Researcher: The target is acetoacetate decarboxylase from Streptosporangiales, possibly just one domain of it: MGEEARPALMLKVIPPKLLVPYLSGRRTFISGYVYRAQDCDHLATPADYVAALDLGFTGSELTPEVPELYILRWRAHDVDTYTVPYGPLMGGDWHDRPPFTGTGFTSSREHVIPQFHTMPMPIPAGAEIVHLTAAGARPFAVFDGLTWRPAG

The starting minibinder is: MTDEQLYENLVIAVFNILHEYAFGITDDSQIVEIIRDKISNPEAKEEFKRIGRAFLALPRSEETDRWIARQAKYLPLDGPREKLERIVREVLKD

Co-folded model of the target and the binder:
């Protein structure tokens, strides 16, 4: 974390059921399993993200065929909130589902991506939601510190 | 496993479920049902029970209460320590 002079850019694919809670202001925090955007640079389409981050687990709203994803992106200014998730309570045995492996990495053999966990933290000003389709990623919304604003 | 690690693992696991799978749900019985579903694997269930019993046996401290409150900061919970204990006790009945 923070190998550059500026904070690392983090991302989390927003579960579809949580998008409206984020946009409406009912969900005011980021928590759970998160990734560095730099470790996801090779992912281009919704299917790439679902496969590489193992998001198509049982009970997930996501499949490789989803036409779109909304991805939350932010700078990790407070690195002390992040840990590497190790152990059975942090992994699939406890949750009975990938992508929670408890090893600090995703479970896909083709896409070994470092996995982090963050304590609940306020959504930082300047956080973005990106709309991703097969045609690419487009800015969707930017958090101004209080509300989500359309990006374009 | 240190006491701190025990608290961290259990608290993180329960509150991750609350943040991701039970968002907007405040009813203890509904939350317990969601947790039971997530630990339906026998090995996971046994580990939850072992850690849960150990957690409930530890003396309360301001440090652990503050740590739990940090996890619960963004949830509409009255008494997050007491709620966590109720939930764990109910799951242990399995």
């Amino acid at each position: 974390m923070g190998e550059e002079a500026r904070p690392a850019l983090m991302l989390k694919v927003i579960p579809p059921k949580l998008l409206v809670p984020y946009l409406s202001g009912r969900r005011t925090f980021i928590s759970g399993y998160v990734y560095r955007a730099q470790d996801c640079d090779h992912l281009a389409t919704p299917a790439d993200y679902v496969a590489a981050l193992d998001l198509g687990f049982t009970g997930s709203e996501l499949t490789p065929e989803v036409p779109e994803l909304y991805i939350l992106r932010w700078r990790a200014h407070d690195v002390d909130t992040y840990t590497v998730p190790y152990g059975p309570l942090m992994g699939g045995d406890w949750h009975d589902r990938p992508p929670f492996t408890g090893t600090g990495f995703t479970s896909s053999r083709e896409h070994v991506i470092p996995q982090f966990h963050t304590m609940p933290m306020p959504i930082p000003a300047g956080a973005e939601i990106v709309h991703l389709t097969a045609a690419g990623a487009r800015p969707f919304a930017v958090f101004d510190g209080l509300t989500w604003r359309p990006a374009g | 496993m240190t006491d701190e690690q025990l608290y961290e693992n259990l608290v993180i696991a329960v509150f991750n479920i609350l943040h991701e799978y039970a968002f907007g749900i405040t009813d203890d019985s509904q939350i317990v049902e969601i947790i039971r579903d997530k630990i339906s694997n026998p090995e996971a269930k046994e580990e939850f029970k072992r850690i849960g019993r150990a957690f409930l046996a530890l003396p309360r401290s301001e440090e652990t209460d503050r740590w739990i409150a940090r996890q619960a900061k963004y949830l509409p919970l009255d008494g997050p320590r007491e709620k966590l204990e109720r939930i764990v006790r109910e799951v242990l009945k399995d």

Modeller: All structures and binding effects here are computed rather than measured, so they may be mistaken.

Researcher: What does N16T do in the first trial?

Modeller: It is predicted to bind better than the starting design. Asn16, in the binder's first helix, only grazes the target's Gly32, Tyr33 and His117, whereas threonine hydrogen-bonds to His117. Its short side chain probably holds the hydroxyl at a suitable distance. The binder also shifts, its Ala13 and Ile17 leaving the target's Trp94. This variant becomes the parent, the design on which further mutations are made.

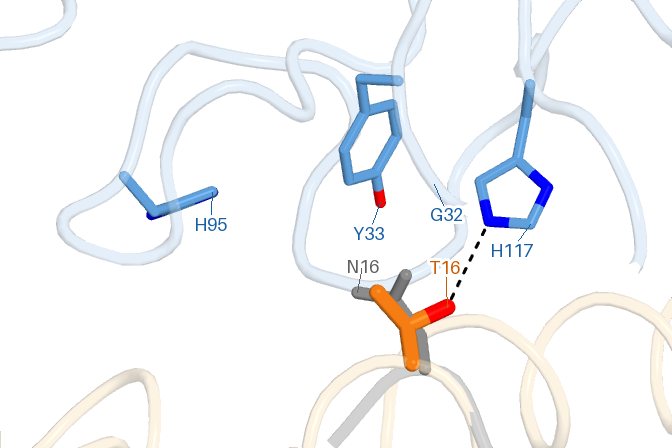
N16T beside the target's Gly32, Tyr33 and His117, with the old side chain gray, the new one orange and target residues blue. The close-ups each come from a single predicted structure, whose polar contacts are dashed; only those that persist from model to model count as bonds in the text.

Researcher: And M1P, at the binder's N-terminus?

Modeller: That ranks worse than the parent and is dropped. Neither methionine nor proline has a lasting hold on the target here. The binder moves, bringing its Arg70 against the target's Met119, but the contacts don't explain the decline.

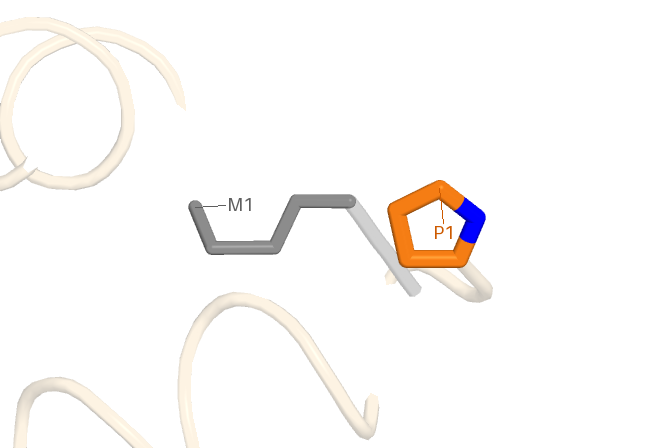
M1P, with no target residue near enough to be drawn.

Researcher: What about N41H, in the loop after the second helix?

Modeller: It ranks about level, so the parent stays. The binder's Asn41 hydrogen-bonds to the target's Asp96, while histidine bonds to Asp93 instead. Trading one aspartate partner for another plausibly comes out even, although the backbone of the binder's Tyr21 also gains a hydrogen bond to the target's Lys17.

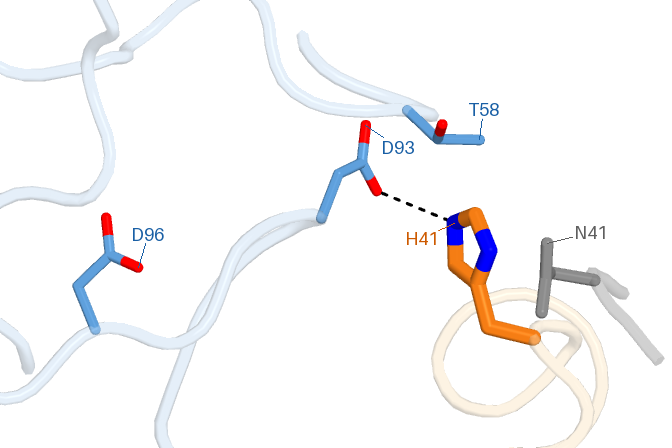
N41H with the target's Thr58, Asp93 and Asp96.

Researcher: How does H19D/E43Y fare?

Modeller: The pair is expected to be a much weaker binder and is discarded. His19, in the first helix, lies against the target's Phe29 and Pro120 and hydrogen-bonds through its backbone to Arg27. Aspartate gives these up for a salt bridge with Arg27 and a hydrogen bond to Ser31. As the binder shifts, its Glu20 loses those same two partners, so the neighbouring acids may be competing. Position 43, in the third helix, has no persistent contact either way, but its share of the effect can't be separated.

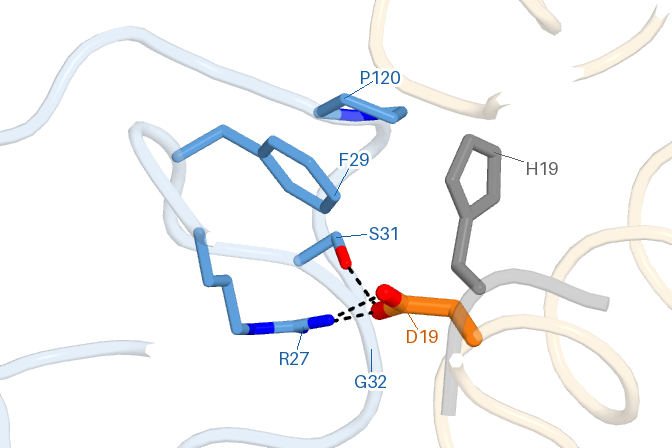
H19D among the target's Arg27, Phe29, Ser31 and Pro120.

Researcher: What happens with A13F/Q71M?

Modeller: This outperforms the parent in silico and replaces it. In the first helix, Ala13 has no steady partner, while phenylalanine reaches the target's Leu89. In the fourth, Gln71 only brushes the target's Met119, while methionine settles against it. Both put nonpolar side chains on nonpolar surface, which likely helps, though neither can be credited alone. The binder repositions, with Met1 now on the target's Pro88 and Glu20 losing its bonds to the target's Arg27 and Ser31.

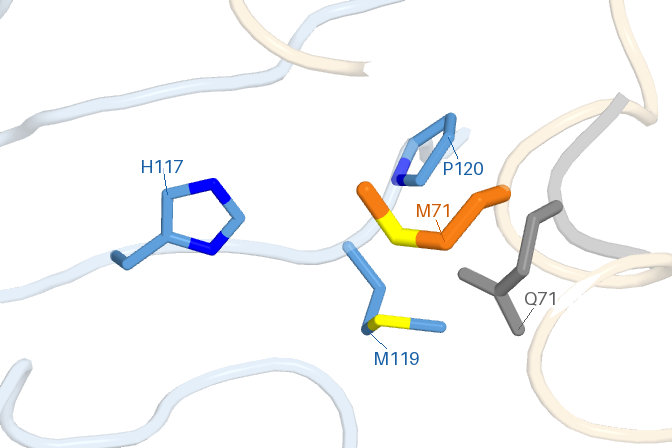
Q71M near the target's His117, Met119 and Pro120.

Researcher: And M1L on that parent?

Modeller: It is predicted to bind far worse, so methionine stays. Leucine rests on the target's Pro88 just as methionine does. It is shorter and branched, but the contacts offer no explanation for so large a drop.

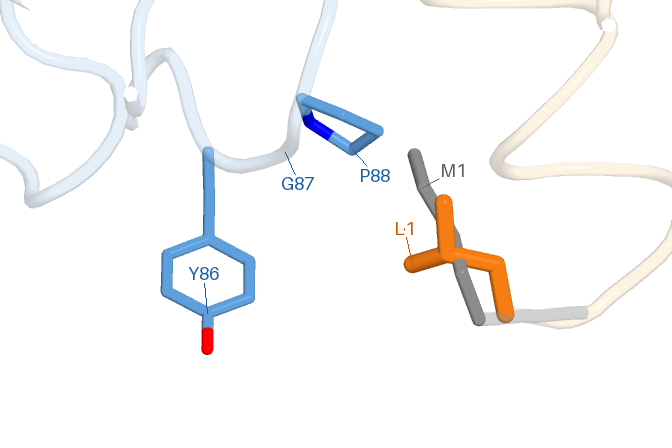
M1L beside the target's Tyr86, Gly87 and Pro88.

Researcher: How does M1P do in this background?

Modeller: It ranks far worse and is set aside. The parent's Met1 touches the target's Pro88, but with proline the binder can't be placed reliably, so there are no new contacts to read. Proline also underperformed when this position had no steady partner, so Pro88 is unlikely to be the whole story.

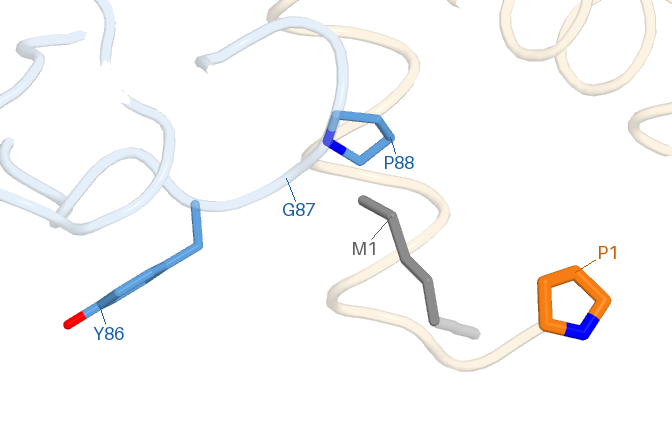
M1P laid onto the parent's pose, by the target's Tyr86, Gly87 and Pro88.

Researcher: What about I12K, in the first helix?

Modeller: Predicted binding is essentially unchanged, and isoleucine is kept. Ile12 sits against the target's Met90 and His117. Lysine preserves both contacts, presumably through its hydrocarbon stem, and adds a hydrogen bond to Thr83. However, the binder's Asn9 and Leu10 lose contacts with the target's Gly87 and Leu89, which may cancel the gain.

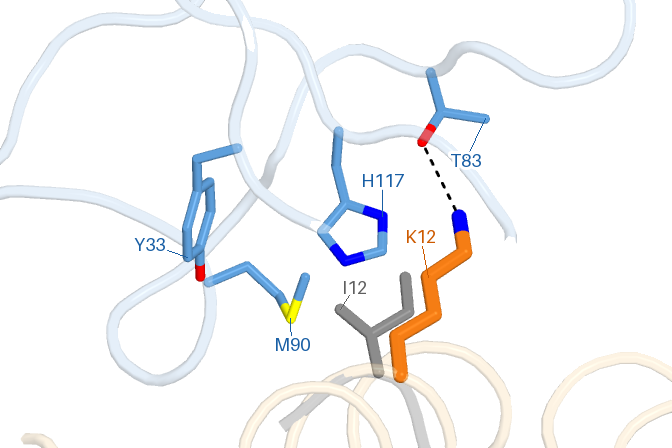
I12K with the target's Thr83, Met90 and His117.

Researcher: What does H19N do?

Modeller: It is expected to be a stronger binder, and it becomes the parent. Like histidine, asparagine keeps the backbone hydrogen bond to the target's Arg27 and the contact with Phe29, though it lets go of Ser31 and Pro120. The binder's Glu20 regains its salt bridge to Arg27 and its hydrogen bond to Ser31. My inference is that a small, neutral neighbour leaves those partners to Glu20, whereas the similarly sized but charged aspartate competes for them.

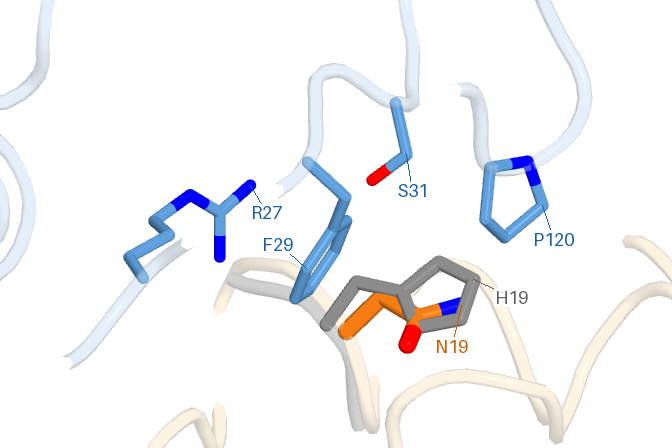
H19N among the target's Arg27, Phe29, Ser31 and Pro120.

Researcher: And M1P/N9Q?

Modeller: That underperforms badly in silico and isn't kept. In the parent, Met1 touches the target's Gly87, and Asn9, in the first helix, skims the stretch from Tyr86 to Met90. The variant has no dependable bound arrangement. Since M1P alone had that effect earlier, this says little about glutamine at position 9.

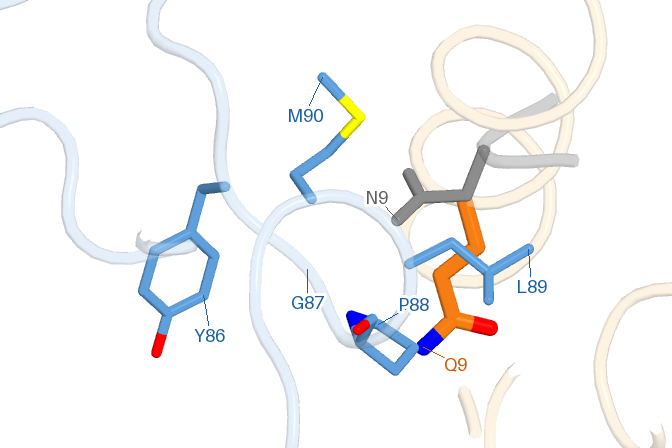
N9Q laid onto the parent's pose, along the target's Tyr86 to Met90.

Researcher: How about F23Y/F48L?

Modeller: The prediction is that it binds worse, so both phenylalanines stay. Phe23, in the loop after the first helix, nestles among the target's Leu18, Pro21, Arg27 and Phe29. Tyrosine keeps only Leu18 and Pro21, perhaps because its hydroxyl fits poorly in this largely nonpolar pocket. In the third helix, Leu48 still meets the target's Leu89, as Phe48 does. The contacts point toward position 23, but the smaller leucine could contribute too.

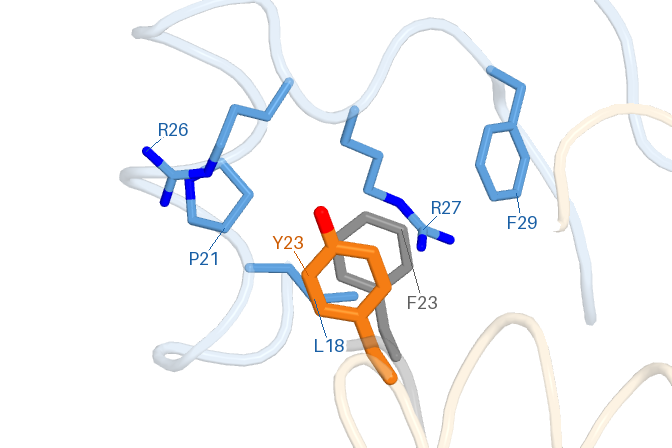
F23Y with the target's Leu18, Pro21, Arg27 and Phe29.

Researcher: What comes of M1P/D37Q?

Modeller: It ranks far below the parent and is rejected. Met1 touches the target's Gly87 in the parent, while Asp37, in the second helix, has no regular partner. The variant's position on the target is too uncertain to interpret. Proline is again the likely cause, leaving the effect of D37Q unknown.

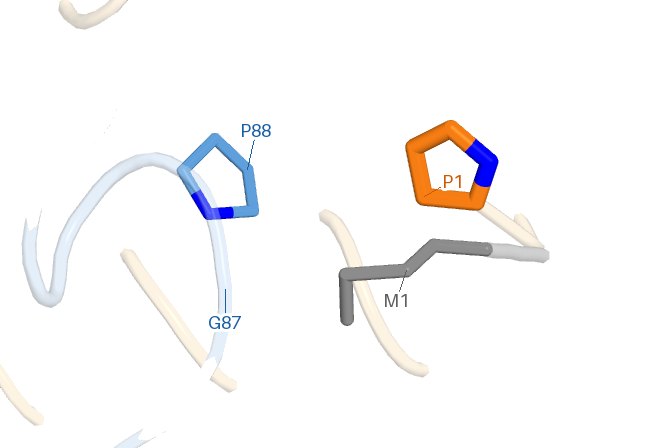
M1P laid onto the parent's pose, next to the target's Gly87 and Pro88.

Researcher: And E20A, in the first helix?

Modeller: A far weaker binder is expected, so glutamate stays. Glu20 forms salt bridges with the target's Lys12 and Arg27, hydrogen-bonds to Ser31 and lies against Gly32. Alanine has neither the charge nor the reach for that network, and no convincing complex emerges. This single mutation suggests that Glu20 anchors the interface.

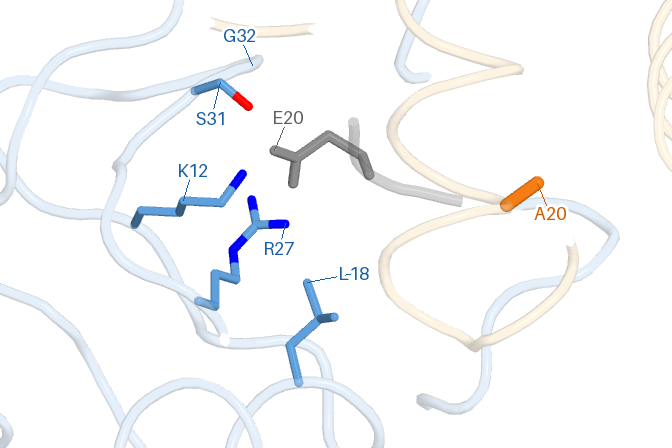
E20A with the target's Lys12, Arg27, Ser31 and Gly32.

Researcher: What does A44N do, in the third helix?

Modeller: It performs about the same in silico and isn't carried forward. The binder's Ala44 touches the target's Trp94, whereas asparagine meets Arg97 and hydrogen-bonds to it. A small nonpolar contact seems to be exchanged for a polar one of similar worth.

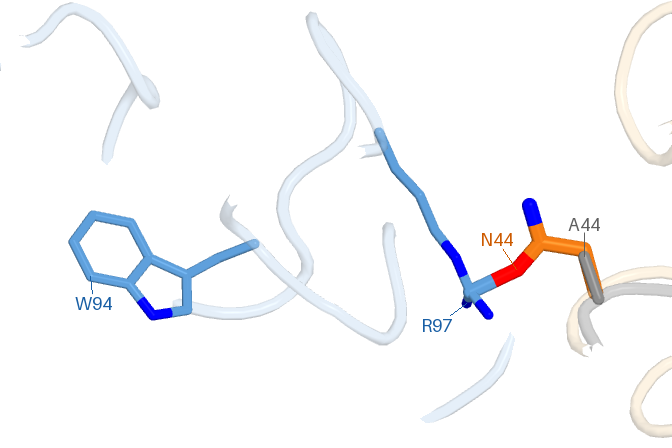
A44N near the target's Trp94 and Arg97.

Researcher: And E47K, in the same helix?

Modeller: It is predicted to bind much worse, and the parent stands. Glu47 leans on the target's Pro88, while lysine makes only glancing contact with Pro88 and Leu89. The binder shifts, and its Leu6, Leu10 and Ile12 come away from the target's Pro88, Leu89 and Met90, respectively. That lost packing may account for the drop, though no broken salt bridge explains why reversing the charge causes it.

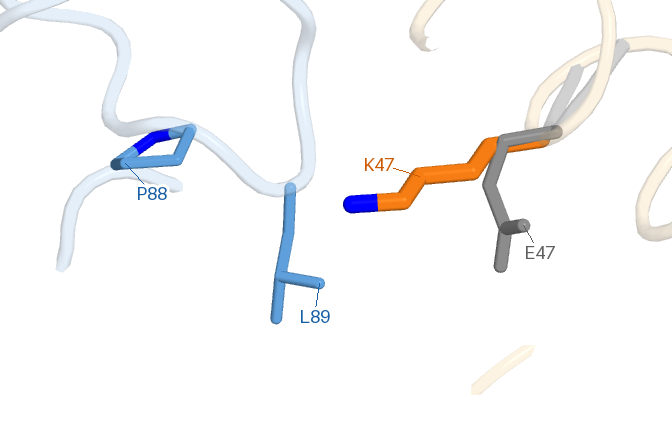
E47K by the target's Pro88 and Leu89, with the parent laid onto the new pose.

Researcher: Which design is best overall?

Modeller: The one carrying A13F/N16T/H19N/Q71M, which ranks far better than the start and has a confidently predicted interface: MTDEQLYENLVIFVFTILNEYAFGITDDSQIVEIIRDKISNPEAKEEFKRIGRAFLALPRSEETDRWIARMAKYLPLDGPREKLERIVREVLKD

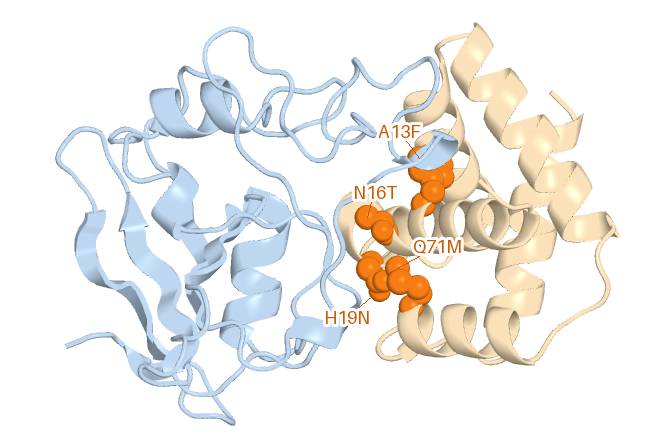
The final complex, with the target pale blue, the binder pale orange and the side chains that differ from the start as orange spheres.

Researcher: So what does this target want from a binder?

Modeller: The predictions favor a polar anchor surrounded by nonpolar packing. The anchor is glutamate at binder position 20, bridging the target's Lys12 and Arg27. Beside it, they favor small, neutral asparagine at 19, threonine at 16 to bond with the target's His117, and phenylalanine at 23 against the target's Leu18, Pro21 and Phe29.

The binder's Leu10, Phe13, Phe48 and Ile51 cover the target's Leu89, while its Trp67, Arg70 and Met71 gather around the target's Met119. Both patches appear to suit hydrophobic bulk, although Phe13 and Met71 are supported only as a pair. Binder positions 12, 41 and 44 tolerate the alternatives tried, without gain.

The predictions argue against removing the binder's Glu20, putting lysine at 47, or replacing Met1 with proline or leucine, though that last sensitivity is unexplained. Aspartate at 19 and tyrosine at 23 also look unfavorable, with less certainty because each comes with a second mutation.